# Designing a minibinder against an acyl-homoserine-lactone synthase

A proline sits in the middle of this site, in a loop flanked by hydrophobic side chains. It belongs to the target, an acyl-homoserine-lactone synthase from Alphaproteobacteria.

Target sequence: MQVHIIRAPVSGGASPLLEENFRLRHRIFVDLQGWSELRRPDGRDVDDFDNADATHILLTDGDELVGGSRITPLNRPNLLQTVFNGLVLGNLPADPSLGADWTRFYVRPDRREGRRRAPESAALFCAMMEYALSEGFTFITFVSSLSMVELGTSVGWRITPLGAPVLVDGKATVAAWIEVSEQALYNVRRATGMSQALIPASALRRGSVGVVTA

Starting binder, 63 residues: MSFEEMREKAKEYLKIIEKQPGYEEYDVFTSEEYLEMLEEQYEKYGPKEAKIALKLIEILSKR

Co-folded model of the target and the binder:
């Protein structure tokens, strides 16, 4: 499996892989999970946060897109502080410049068949933590189900709620944050058996475009 | 499960949570506030939502 770090260019269109990501997000979040407010006639899940501030962490197996997620710095417009602000009852653990919002996490449903920890989820968890550390973030926020909180806790991450769980479109949903640290990376690598770095050092360089055609 | 049973389970989990490194430094809620959250969920929304809050507390006890 291969990890791709894609930042949208300021003046370019989306790469072919990023376009596949938008279509796969629509299939998963709209068609399968029932987030009807995300439905679009073009069959792409694209929102206001799919912009130049976003970093997409995508996973391929051969030529197939099998999973993905999105990272937005908390000192930029983001889902947590807009759409999901009502779920946040407490303070962030640090200045927003030190944090990022982790959104649109998915693994293809056929990859999860009867497995609690699909290898694809393990890879995306490890890659997110590698990326967060390389960017100098100290915490990562997310809004998700309790099963995702449980999964993150099971890989040795410290997850702290930002509010009470509530029903959002009938789904138990909570805002939380993950401590970013070398220990958190060690823990998830140990728990998943993914002991090697997944992101090439060249893709982690600040200010360089890891994917020129993004 | 009755609300009293949920509250007693939450207290057991909170004893574990209170001993975790960084609890007082980073957790948004005190133990008392977690119990208040559980009670408020039950009173405002019913036993299903209270069970969800209890499940969150259980998950946190495993950190």
């Amino acid at each position: 499996m291969q990890v791709h770090i894609i930042r949208a260019p300021v003046s370019g269109g989306a790469s072919p892989l990023l376009e596949e990501n938008f279509r796969l997000r629509h299939r998963i979040f709209v068609d399968l999970q029932g987030w009807s407010e995300l439905r679009r006639p073009d069959g792409r899940d694209v929102d206001d946060f799919d912009n130049a501030d976003a970093t997409h962490i995508l996973l391929t197996d051969g030529d197939e897109l099998v999973g993905g997620s999105r990272i937005t710095p908390l000192n930029r417009p983001n889902l947590l502080q807009t759409v999901f602000n009502g779920l946040v009852l407490g303070n962030l653990p640090a200045d927003p410049s030190l944090g990022a919002d982790w959104t649109r996490f998915y693994v293809r449903p056929d990859r999860r068949e009867g497995r609690r920890r699909a290898p694809e989820s393990a890879a995306l968890f490890c890659a997110m933590m590698e990326y967060a550390l390389s960017e100098g973030f100290t915490f990562i926020t997310f809004v998700s189900s309790l099963s995702m909180v449980e999964l993150g806790t099971s890989v040795g991450w410290r997850i702290t709620p930002l509010g009470a769980p509530v029903l959002v479109d009938g789904k138990a949903t909570v805002a939380a944050w993950i401590e970013v640290s070398e220990q958190a990376l060690y823990n998830v690598r140990r728990a998943t058996g993914m002991s090697q770095a997944l992101i090439p050092a060249s893709a982690l360089r600040r200010g360089s475009v890891g994917v020129v055609t993004a | 499960m009755s609300f009293e049973e949920m509250r007693e389970k939450a207290k057991e989990y909170l004893k574990i949570i209170e001993k975790q490194p960084g609890y007082e430094e980073y957790d948004v809620f005190t133990s008392e506030e977690y119990l208040e959250m559980l009670e408020e969920q039950y009173e405002k929304y019913g036993p299903k939502e209270a069970k969800i809050a209890l499940k969150l507390i259980e998950i946190l006890s495993k950190r």

That proline is P165. The binder's third helix lies across it and the target's L146, while a binder loop reaches toward the target's G90, R158 and W177. Structures and outcomes alike come from computer prediction, not from an assay. Each mutant is made from the running best, initially the starting design, and compared with it.

## The binder loop and helix 3

Q: What does F29L do in the binder's loop?

A: It is computed to be unfavorable. F29 rests against the target's G163, whereas leucine finds no lasting contact. Glycine leaves its backbone exposed, and a flat ring probably covers that better than a branched side chain does.

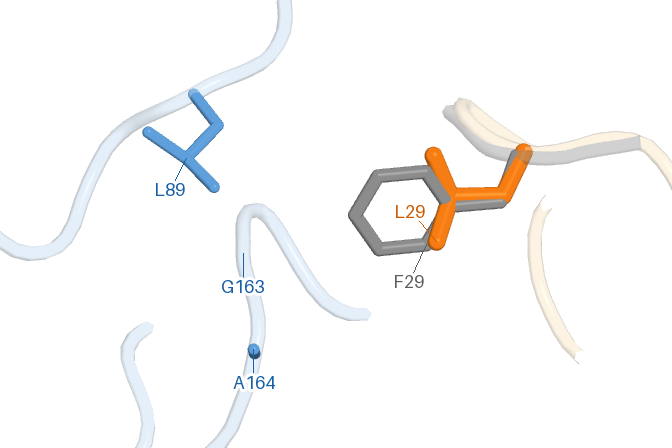
F29L is shown with the old side chain in gray, the new one in orange, and the target's L89, G163 and A164 in blue. In every panel, a dashed line is a polar contact in that particular model; a bond that most other predictions lack is treated as absent in the text.

Q: How does L56E, in helix 3, fare?

A: This mutant is a far poorer predicted binder. L56 nestles against the target's L146 and P165, and with glutamate the binder cannot be placed reliably. Burying a charge among these nonpolar residues is probably too costly.

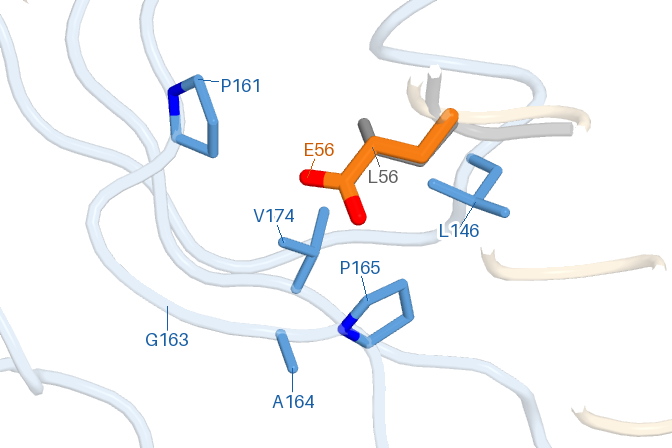
L56E is shown near the target's L146, P161 and P165.

Q: What about I52A/K62R, both in helix 3?

A: The pair underperforms badly in silico. I52 contacts the target's L146, P165 and A172, while K62 only grazes the target's E150 and T153. The mutant has no dependable binding geometry, and this result alone cannot separate the mutations.

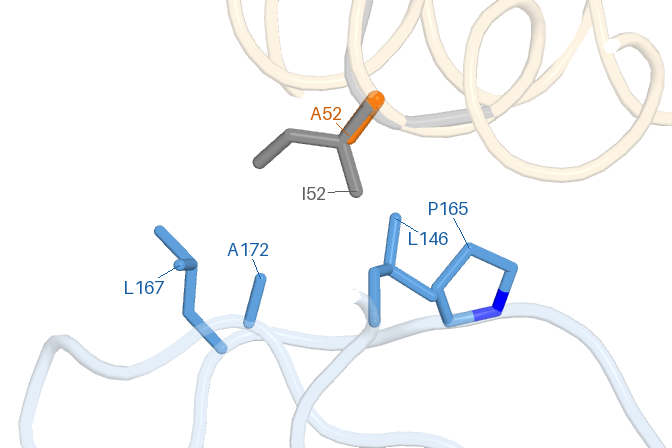
I52A, laid onto the earlier design's pose, appears with the target's L146, P165, L167 and A172.

Q: What happens with I52A alone?

A: It is expected to reduce affinity sharply, even without K62R. Again no convincing complex forms. This design seems to depend on isoleucine reaching the target's L146, P165 and A172.

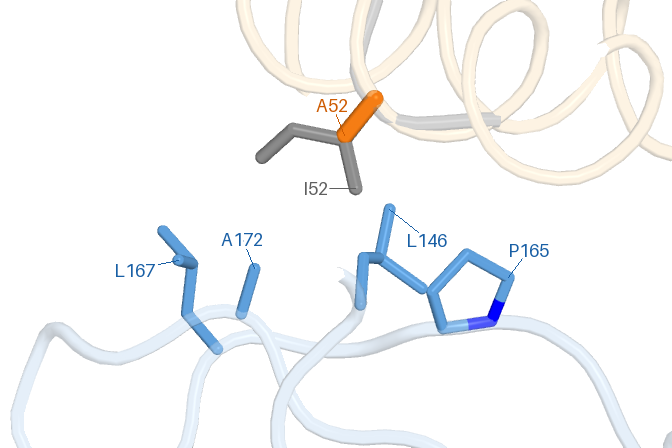
The single mutant I52A is overlaid on the earlier pose, beside the target's L146, P165, L167 and A172.

Q: And I52L/L56W?

A: This mutant is a poorer predicted binder. Both original residues touch the target's L146 and P165, and their replacement leaves the binder's position uncertain. Tryptophan may be too bulky, or leucine the wrong shape, but neither is tested alone.

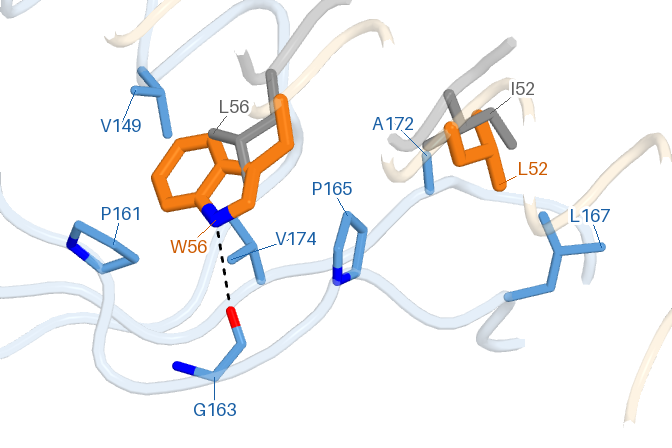
I52L/L56W is shown among the target's V149, P161, P165 and L167.

## The edges of the site

Q: What comes of Y26R/E49H, in the loop and helix 3 respectively?

A: The mutant outperforms the starting design in silico and becomes the running best. Y26 leans on the target's W177. Arginine keeps that contact and adds a salt bridge to the target's E179, although it also lies against the like-charged R158. H49 touches the target's L167, as glutamate does, and the binder's F29 gains contact with the target's L162. The salt bridge is a plausible contributor, but neither mutation can be credited alone.

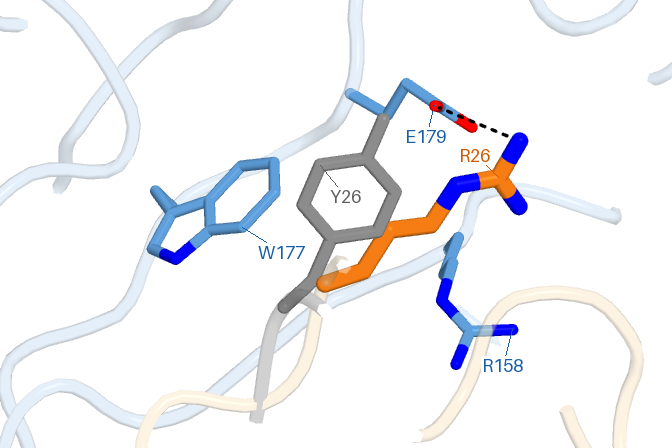
Y26R is shown with the target's R158, W177 and E179.

Q: What is the effect of V28N in the loop?

A: It is expected to enhance affinity and is carried forward. Asparagine retains valine's contact with the target's G90 and adds hydrogen bonds to the target backbone at N91 and P161. The binder's F29 gains contact with P161 as its L56 loses it, and the target's R158 loses its packing with R26 and its salt bridge with D27. An amide that pairs with exposed backbone apparently outweighs those losses.

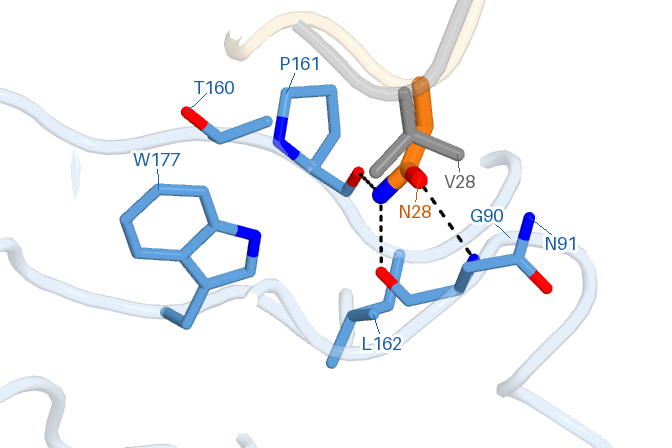
V28N appears beside the target's G90, N91, P161 and L162.

## The binder's helices

Q: How does R7K, in helix 1, compare?

A: It is computed to be strongly unfavorable. Neither arginine nor lysine makes a consistent contact with the target, so the contacts do not explain the result.

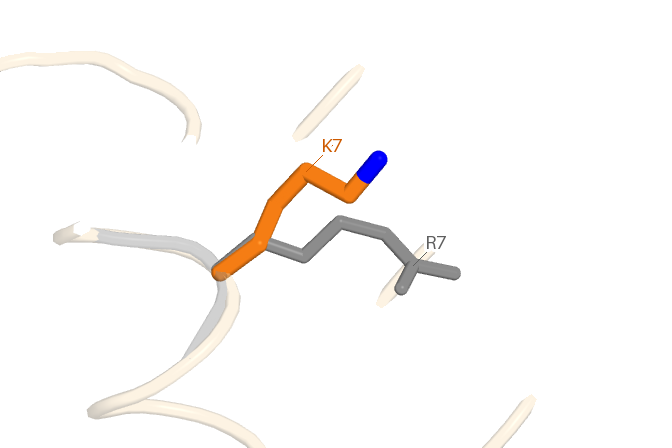
R7K is shown with the old binder laid onto the new pose and no target residue near enough to draw.

Q: What does H49D/R63D do?

A: It makes a much poorer predicted binder. H49 in helix 3 meets the target's L167, while the terminal R63 touches the target's T153 and hydrogen-bonds to its I159 backbone. With the aspartates, no reliable arrangement emerges. Short acidic side chains may be unable to replace those contacts, though each mutation's share is unknown.

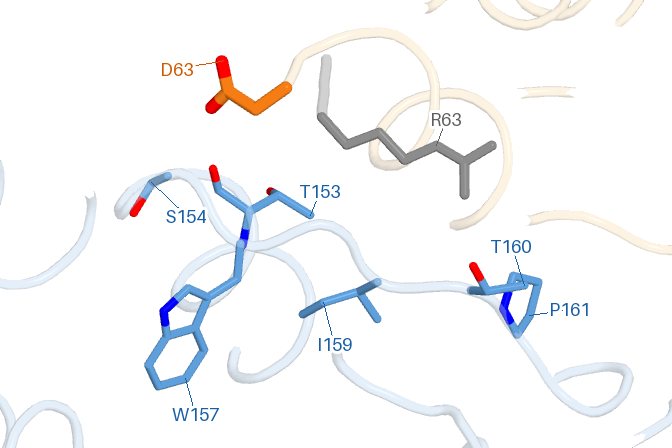
R63D, laid onto the earlier pose, is shown near the target's T153, W157 and I159.

Q: What follows from L56I/L60K in helix 3?

A: Affinity is expected to fall steeply. L56 contacts the target's L146 and P165, L60 covers the target's P161, and the mutant has no trustworthy placement. A charge against the proline could be responsible, as could the altered branching at position 56.

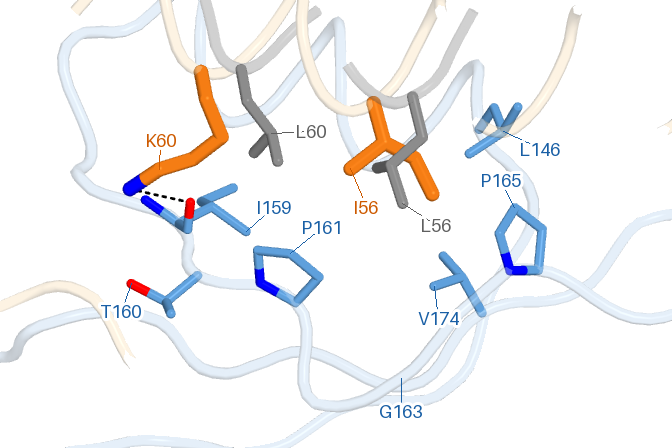
L56I/L60K is shown with the target's L146, P161 and P165.

## Along the target's P161 to L167 stretch

Q: How does F29V fare in the binder's loop?

A: It underperforms by a wide margin in silico. F29 spans the target's P161, L162 and G163, while valine holds none of them. The binder shifts, and although its L56 picks up P161, its N28 loses the target's G90 and the backbone hydrogen bonds. Together with F29L, this suggests that the aromatic ring helps seat the loop.

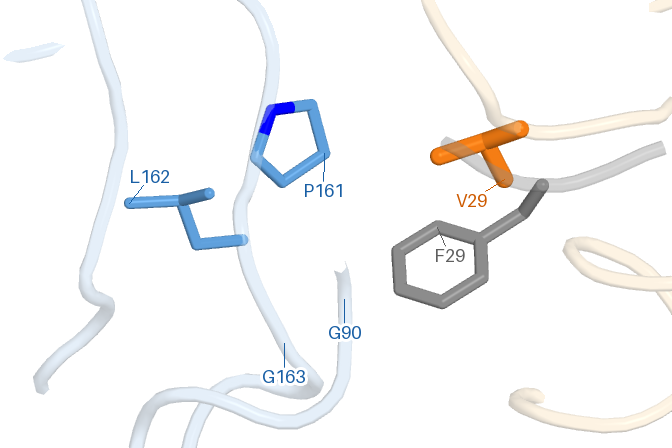
F29V appears with the target's G90, P161, L162 and G163.

Q: What about K48R?

A: It is computed to be neutral and is not kept. The binder's K48 has no stable target contact, whereas arginine reaches the target's L167. In the binder loop, R26 and D27 regain the target's R158, and F29 trades the target's P161 for G90. These changes bring no clear net benefit.

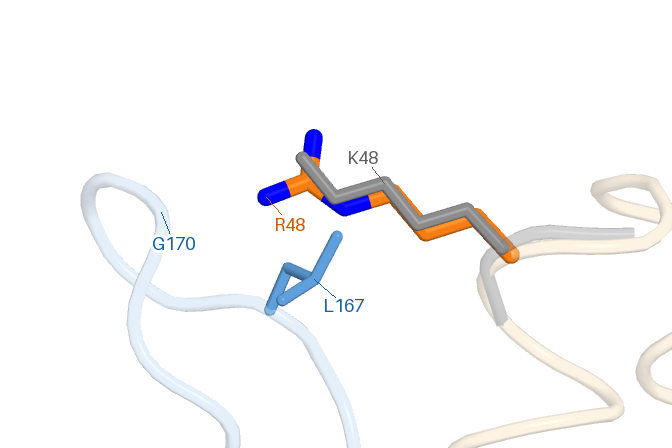
K48R is shown near the target's L167 and G170.

Q: What does I52A do when the running best carries Y26R/V28N/E49H?

A: Here it gives a better predicted binder, which becomes the running best. I52 touches the target's P165, L167 and A172, and alanine keeps only P165. However, the binder's A53 now meets P165, its L56 reaches the target's P161, and its R26 rests on the target's R158. The smaller side chain may let helix 3 settle closer once other contacts hold the binder, which could explain why the same mutation is so costly in the starting design.

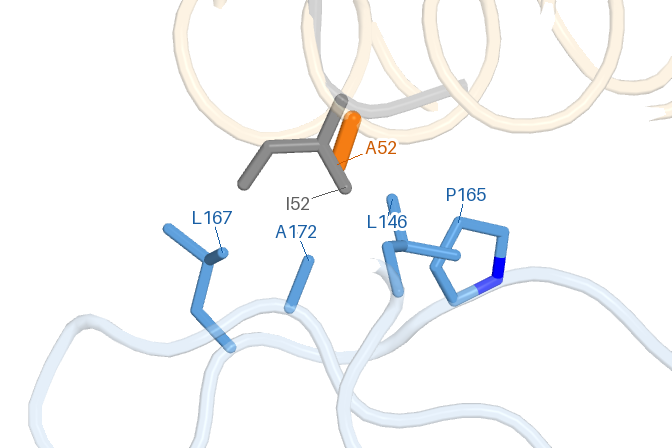
I52A is shown facing the target's L146, P165, L167 and A172.

Q: What is the result of Q41F/H49L, in helices 2 and 3?

A: The pair is computed to be highly unfavorable. Q41 touches the target's A164, and phenylalanine extends this to P165 and V166. L49 still meets the target's L167 but lacks histidine's hydrogen bond to that backbone. The binder's R26 and F29 gain the target's W177 and L89, respectively, but its Y34 loses P161, and its A52 and A53 lose P165. Either the missing hydrogen bond or crowding by the new ring could be the cause.

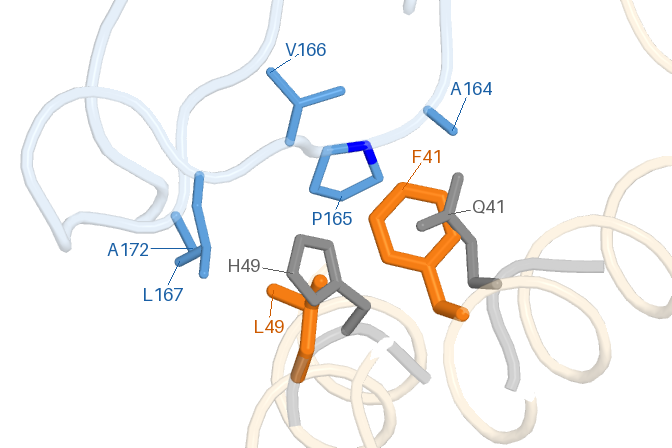
Q41F/H49L appears with the target's A164, P165, V166 and L167.

Q: How does Y34F, in helix 2, compare?

A: It greatly underperforms the running best in silico. Y34 lies against the target's P161, whereas phenylalanine meets P165 with the binder docked differently. The hydroxyl seems to matter, though no hydrogen bond to the target accounts for this.

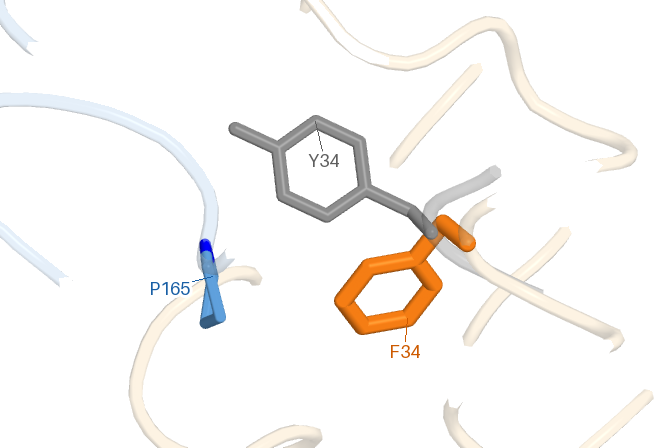
Y34F is shown near the target's P165, with the old binder laid onto the new pose.

Q: What does D27A do in the loop?

A: It is expected to reduce affinity substantially. D27 only brushes the target's T160 and P161, yet with alanine the binder has no well-defined position. Such slight contacts do not explain the loss, although aspartate may help shape the loop.

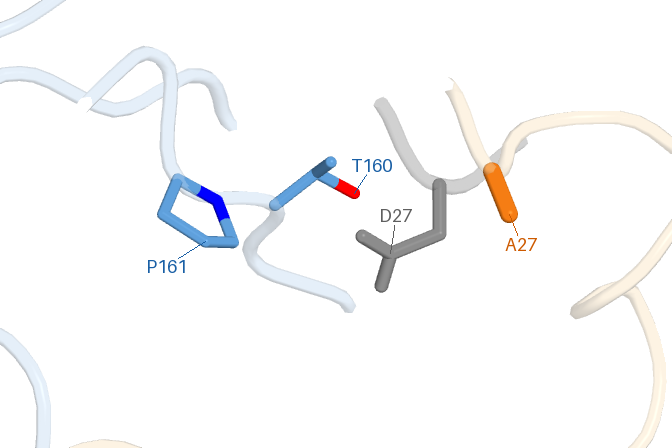
D27A, overlaid on the earlier pose, appears beside the target's T160 and P161.

## The whole interface

The best design carries Y26R/V28N/E49H/I52A. It is a far better predicted binder than the start, with a confidently modelled interface.

Final sequence: MSFEEMREKAKEYLKIIEKQPGYEERDNFTSEEYLEMLEEQYEKYGPKHAKAALKLIEILSKR

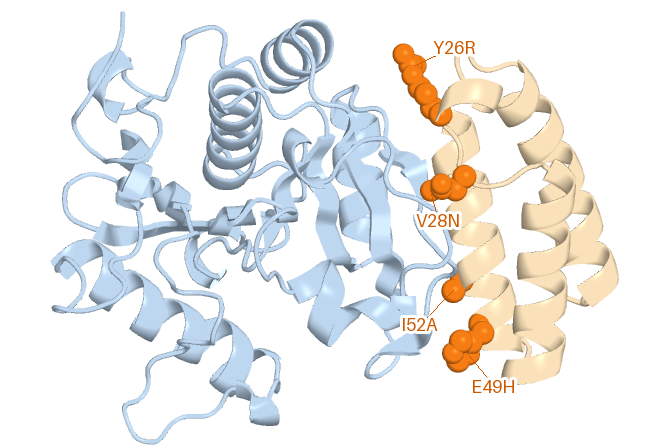
The final complex shows the target in pale blue and the binder in pale orange, with side chains that differ from the start as orange spheres.

The predictions favor a nonpolar face on helix 3, with the binder's L56, I59 and L60 covering the target's L146, V149, P161 and P165. Alanine is preferred at binder position 52 with Y26R/V28N/E49H present, and isoleucine in the starting design. In the binder loop, they favor an aromatic ring at 29 and an asparagine at 28 that bonds to target backbone. At the edges, R26 and H49 are favored as a pair, reaching the target's E179 and L167, while the binder's K55 pairs with the target's E150 and its R63 bonds to the I159 backbone.

The predictions argue against an acidic residue at binder position 56, smaller aliphatic residues at 29, and the combinations I52L/L56W, L56I/L60K, H49D/R63D and Q41F/H49L. They also favor retaining the binder's R7, D27 and Y34, which matter more than their target contacts suggest.